Substitutions in a minibinder against DNA polymerase III subunit chi

Target, DNA polymerase III subunit chi from Pseudomonadota: MTTIDFYFNAPDRLQVACRLAGKAHAQRKRLLIYAPQADTAQGIDRLLWTWPATGFVPHCFAHDALAQETPVLIASDALIPEAGELLLNLDERCPPHFERFERLLEVVGQDDDARREGRERYRYYRDRGYPIRNHDLTAREKTGGE

Starting binder: HLTRREKEEIADIERVANEYHANFVNRRIALGASDLSVGEKKAEVARIKREQGEAIEHLGEMAKGNPGAEVYYLSFKRFAAHNTEELDAIIAAS

Backbone model:
């Protein structure tokens, strides 16, 4: 059964996605990033090359020739592989076939539209009985004095 | 399935590619934050581009015959093209 990890209050959704991709690669886990909107796919592709500066994360698009050998893939269309380890959602909607993955990583930005869309996805997973773990990024990043 | 040798080759190229990557990214960031003249910035961009080419050749030699290692080589080539675009943008903004 797929486990859902929800990362709330991301100050920058794409930077959080890069940190998660770096952690996945360090753990030798294969990661598929679902980014069907072209601007989002291009944004995460470019950011992965340089963020963080000390982490080189090999990646390519799911349609590229070396996709099977590449640990981090970006799916820029609706086609998703049959099964996998980690799926990271960068779309506003629940990824199709996410139940075929061991874990689904959800990242929710701070703007009102992102929060509303994130609550809709959260409710969708909760109502279907998926295990959900919550990670409040505001507490982690703002806990300097408290 | 990967042999011990193939796994060691992948670990080696990963280490080397990460070292090159950190070097070139950090130099680009430093260049963008600097008060150097346009001429000085252009000279550093030229050096980084040359060294990226040398790194690509080195990684290509390391990757021969190992698809898992080739992933690092081909990904580094794509990174280097991206980093070159960013270096050129620093010059254009100067």
């Amino acid at each position: 059964m797929t486990t859902i990890d929800f990362y709330f209050n991301a100050p920058d959704r794409l930077q959080v996605a890069c940190r998660l991709a770096g952690k996945a690669h360090a753990q030798r886990k294969r990661l598929l990033i679902y980014a069907p909107q072209a601007d989002t796919a291009q944004g995460i592709d470019r950011l992965l090359w340089t963020w963080p500066a000390t982490g080189f994360v090999p990646h390519c698009f799911a349609h590229d020739a070396l996709a099977q050998e590449t640990p981090v893939l970006i799916a820029s269309d609706a086609l998703i592989p049959e099964a996998g380890e980690l799926l990271l959602n960068l779309d506003e909607r629940c990824p199709p076939h996410f139940e075929r993955f061991e874990r689904l990583l959800e990242v929710v930005g701070q703007d009102d539209d992102a929060r509303r869309e994130g609550r809709e996805r959260y409710r969708y997973y909760r109502d279907r009985g998926y295990p959900i773990r919550n990670h409040d990024l505001t507490a982690r990043e703002k806990t300097g004095g408290e | 399935h990967l042999t011990r040798r193939e796994k060691e080759e992948i670990a080696d190229i990963e280490r080397v590619a990460n070292e090159y990557h950190a070097n070139f990214v950090n130099r680009r960031i430093a260049l963008g934050a600097s008060d150097l003249s346009v001429g000085e910035k252009k000279a550093e961009v030229a050096r980084i581009k040359r060294e990226q080419g040398e790194a690509i050749e080195h990684l290509g030699e390391m990757a021969k015959g190992n698809p898992g290692a080739e992933v690092y080589y081909l990904s580094f080539k794509r990174f280097a093209a991206h980093n070159t675009e960013e270096l050129d943008a620093i010059i254009a903004a100067s």

Every structure and binding outcome here is a computed prediction, not a measurement.

1. With the starting binder as the reference, what do E70D and F79D do together? Binder E70 grazes target L66, and F79 rests against target W49. Prediction: Computed binding goes down sharply. D70 has no steady partner, while D79 lies against target W49 and F56. Burying a charge beside these rings is the likely cost, though the substitutions are not separated.

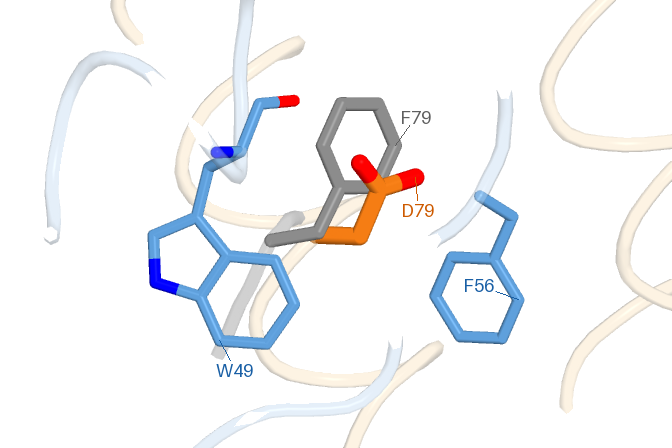
F79D beside target W49 and F56, with the old side chain gray, the new one orange and target residues blue. Dashes in these pictures mark polar contacts in a single prediction; the text counts only contacts that most of the models share.

2. What about E70V alone, at the binder position that brushes target L66? Prediction: The substitution is predicted to be neutral. V70 makes no lasting target contact, suggesting that this position contributes little.

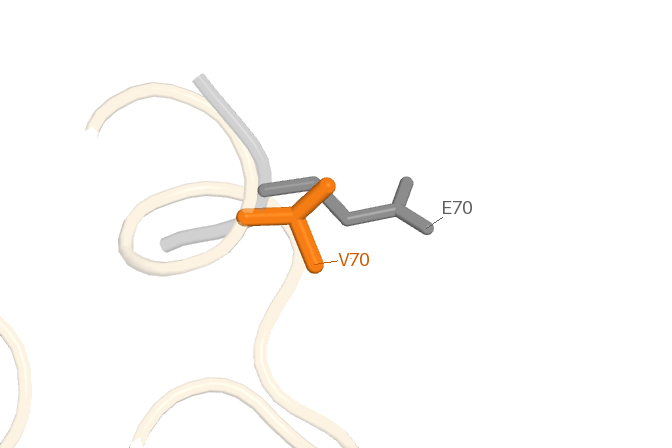
E70V, with no target residue near enough to draw.

3. How does P67H fare, given that binder P67 only skims target E69? Prediction: The modelled interface is essentially unchanged. Histidine stays just as marginal to target E69, which may be why it makes no difference.

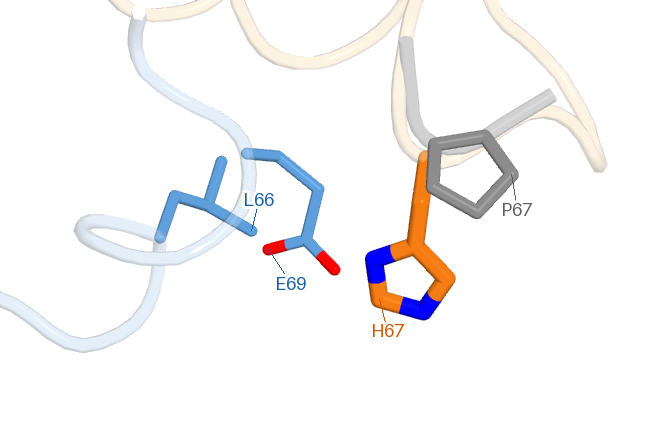
P67H with target L66 and E69.

4. What follows from A30E with R78E? Binder A30 has no steady target partner, and R78 leans on target W49. Prediction: The pair is predicted to be harmless. E30 stays free of the target, and E78 still meets target W49, perhaps because glutamate's carbon stem can stand in for arginine's.

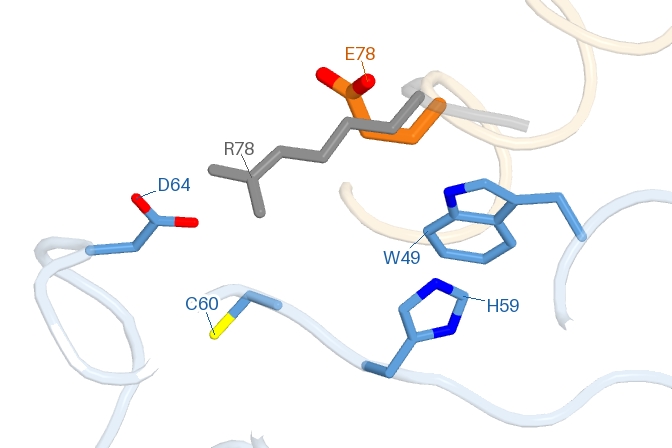
R78E with target W49, H59, C60 and D64.

5. Binder N18 hydrogen-bonds to the backbone of target F56, so what does N18H do? Prediction: The modelled interface deteriorates. H18 touches target F56 but bonds to the backbone of T54 instead. The smaller amide probably matches this target loop better.

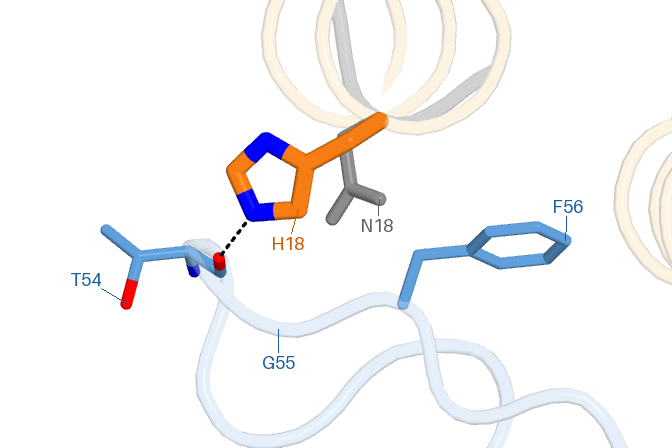
N18H with target T54, G55 and F56.

6. Does I29V matter, where binder I29 lightly touches target A53? Prediction: Computed binding holds steady. V29 grazes target P52 instead, and a contact this peripheral can apparently spare a methyl group.

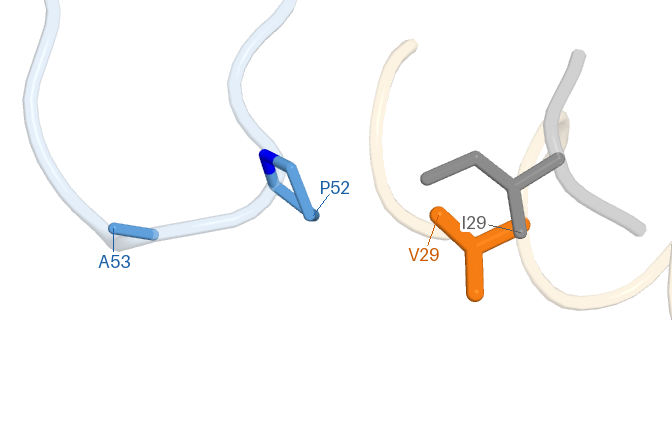
I29V with target P52 and A53.

7. What if E70I accompanies F79Q, changing the binder residues that skim target L66 and rest on target W49? Prediction: This design is predicted to be deleterious. I70 remains marginal, while Q79 touches target W49 and F56 and bonds to the W49 backbone. Binder H21 loses its own bond to that backbone. Since position 70 tolerates valine, losing the phenyl ring is the likelier cause.

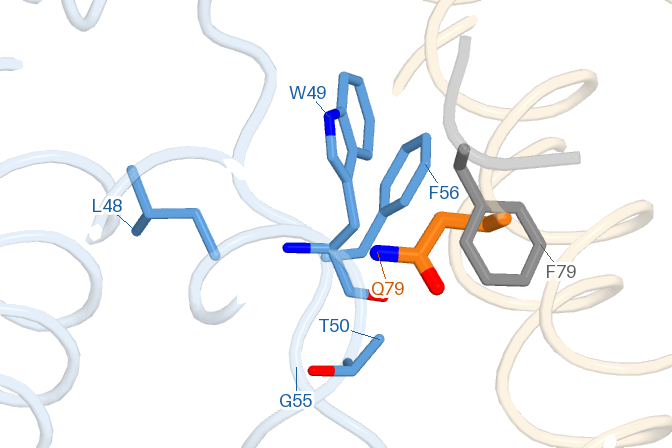
F79Q with target residues including W49 and F56.

8. How do V25L and F79A fare, when binder V25 contacts target A53 and F79 contacts target W49? Prediction: Computed binding goes down. L25 shifts to target P52, and A79 still reaches target W49. A methyl group probably covers the indole poorly, although V25L may share the cost.

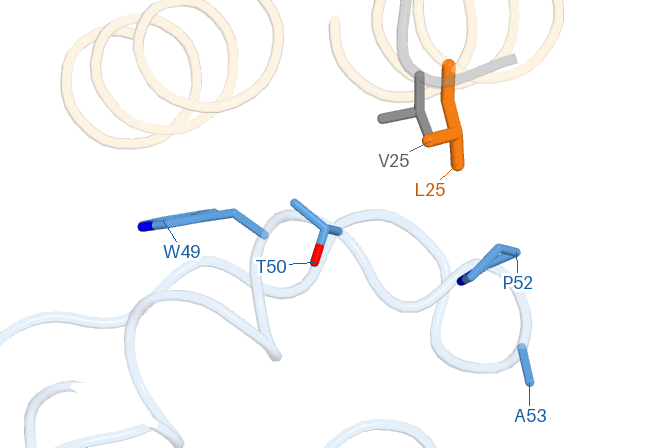
V25L with target W49, T50, P52 and A53.

9. What comes of Y72F plus F79S? Binder Y72 hydrogen-bonds to target H25 and lies against F56 and P58, while binder F79 meets target W49. Prediction: The combination is predicted to be harmful. F72, lacking the hydroxyl, keeps only target P58, and the small, polar S79 stays beside target W49. Either the missing bond or the reduced nonpolar surface could be responsible.

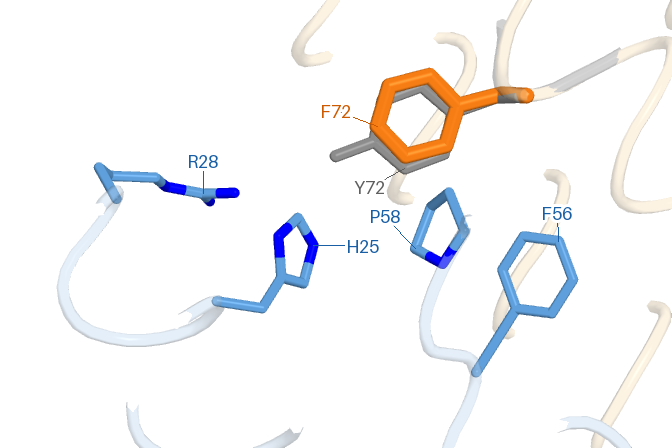
Y72F with target H25, R28, F56 and P58.

10. And V25K with F79M, replacing the binder residues against target A53 and W49? Prediction: The modelled interface deteriorates. K25 touches target P52 and bonds to its backbone, while M79 keeps contact with target W49. A flexible chain may be a poor replacement for a flat ring, but lysine's effect is not isolated.

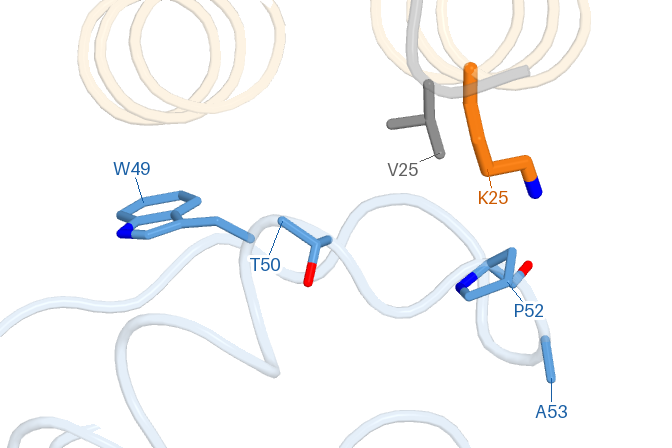
V25K with target W49, T50, P52 and A53.

11. What do A17V and P67S do, where binder A17 sits against target F56 and P67 grazes target E69? Prediction: Computed binding goes up, and this design becomes the reference. V17 offers target F56 a larger nonpolar surface, and S67 hydrogen-bonds to target E69. Binder F79 now also reaches target F56, although binder F76 loses it. Both substitutions plausibly help, but neither can be credited alone.

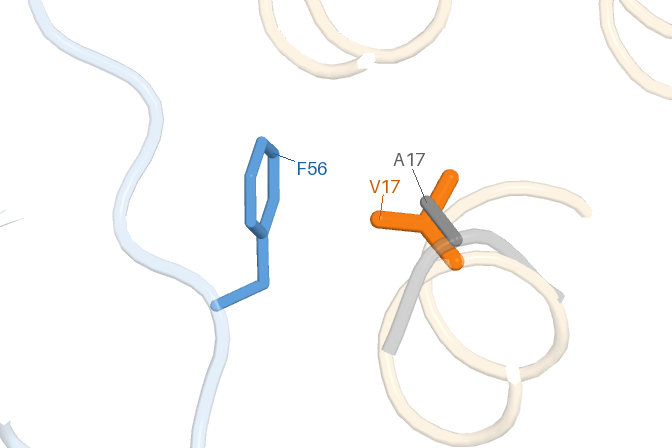
A17V with target F56.

12. What is the effect of R78W? In the new reference, binder R78 forms a salt bridge with target D45, bonds to the H59 backbone and lies along W49 and C60. Prediction: The modelled interface deteriorates greatly. W78 retains only target W49. The rigid, uncharged ring presumably cannot replace arginine's polar contacts, and its bulk may matter too, since glutamate is tolerated in design 4, made from the earlier reference.

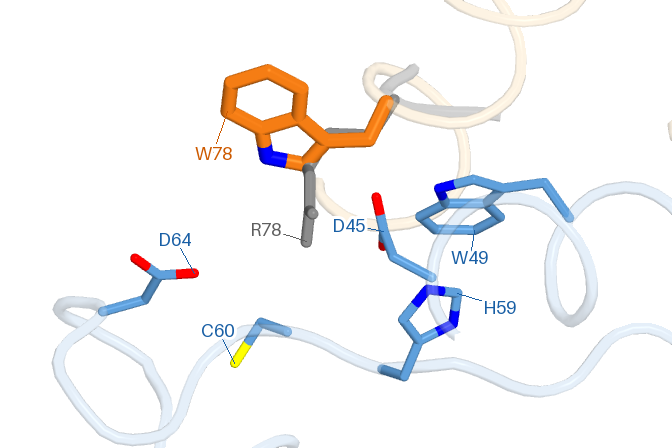
R78W with target D45, W49, H59, C60 and D64.

13. How about N18Y with S67E, when binder N18 bonds to the target F56 backbone and S67 to target E69? Prediction: The pair is predicted to be strongly deleterious. Y18 touches target F56 without the backbone bond, and E67 puts a negative charge near target E69. Lost hydrogen bonds and repulsion probably both contribute.

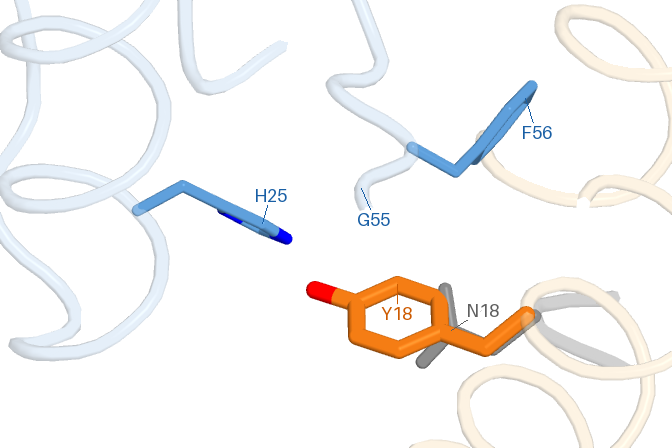
N18Y with target H25, G55 and F56.

14. Binder H21 bonds to the backbone of target W49 and rests on F56, so what does H21V do? Prediction: Computed binding goes down steeply. V21 still meets target F56, but its side chain cannot hydrogen-bond, and binder N18 also loses its backbone bond. Histidine seems to help hold the binder's first helix against this loop.

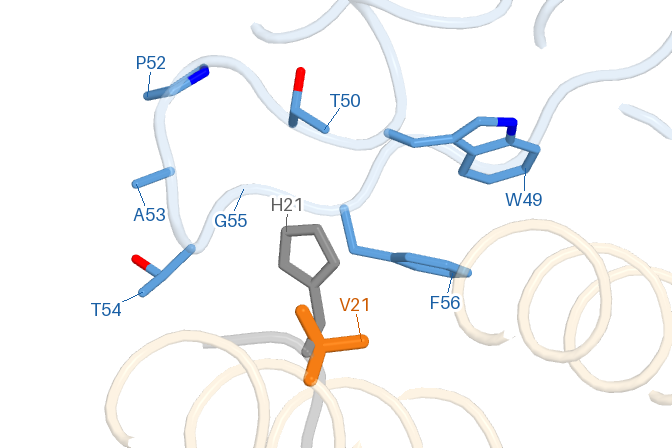
H21V with target residues including W49, G55 and F56.

15. What happens with S75L, where binder S75 sits among target W49, F56 and P58? Prediction: The modelled interface improves, and L75 is carried into the reference. It contacts target P58 and L66, and probably suits these nonpolar surroundings better than a small hydroxyl. The gain comes even though binder R78 lets go of target D45, H59 and C60.

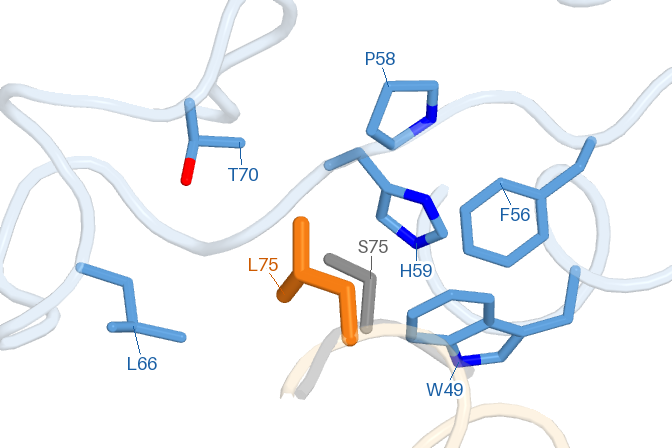
S75L with target residues including W49, F56, P58 and L66.

16. What does L75V do, with binder L75 nestled against target P58 and L66? Prediction: It is predicted to be neutral, so the reference keeps leucine. V75 touches target W49, F56 and P58, suggesting that nonpolar character matters more here than exact shape.

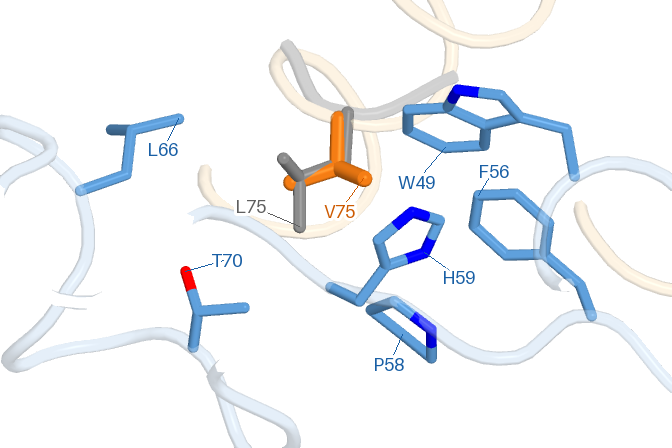
L75V with target residues including W49, F56, P58 and L66.

17. How does F79E fare alone, with binder F79 lying against target W49 and F56? Prediction: It is predicted to be very harmful. E79 remains beside both rings, but binder H21 loses its bond to the target W49 backbone and binder E85 its salt bridge with target R46. As with aspartate, a charge in this aromatic patch is the likely problem.

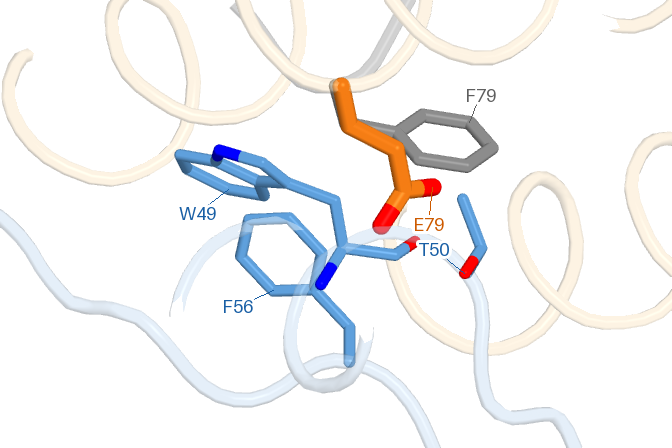
F79E with target W49, T50 and F56.

The best overall is design 15, which carries A17V, P67S and S75L. Its computed binding is far above that of the start, and its interface is modelled with confidence.

Final binder: HLTRREKEEIADIERVVNEYHANFVNRRIALGASDLSVGEKKAEVARIKREQGEAIEHLGEMAKGNSGAEVYYLLFKRFAAHNTEELDAIIAAS

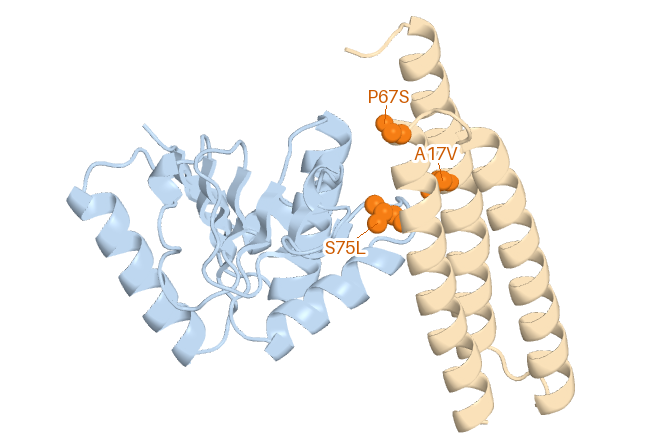
The final complex, with the target pale blue, the binder pale orange and the side chains that differ from the start as orange spheres.

What does this target want from a binder? The predictions favor nonpolar cover for target W49, F56, P58 and L66, supplied by the binder's first and third helices. That means phenylalanine at binder position 79 and leucine or valine at 75. Valine at 17 is favored together with serine at 67, which bonds to target E69.

Around this core, the predictions favor keeping binder N18 and H21, which bond to the target backbone, and probably Y72, which bonds to target H25. In the final model, binder E14 forms a salt bridge with target R28, binder R78 with target D64, and binder E85 and E86 with target R46. Binder positions 29 and 70 look tolerant of the single substitutions tried.

The changes to avoid in the binder are acids at 79, valine at 21, tryptophan at 78 and rings at 18, and probably any other loss of the ring at 79 or a negative charge next to target E69.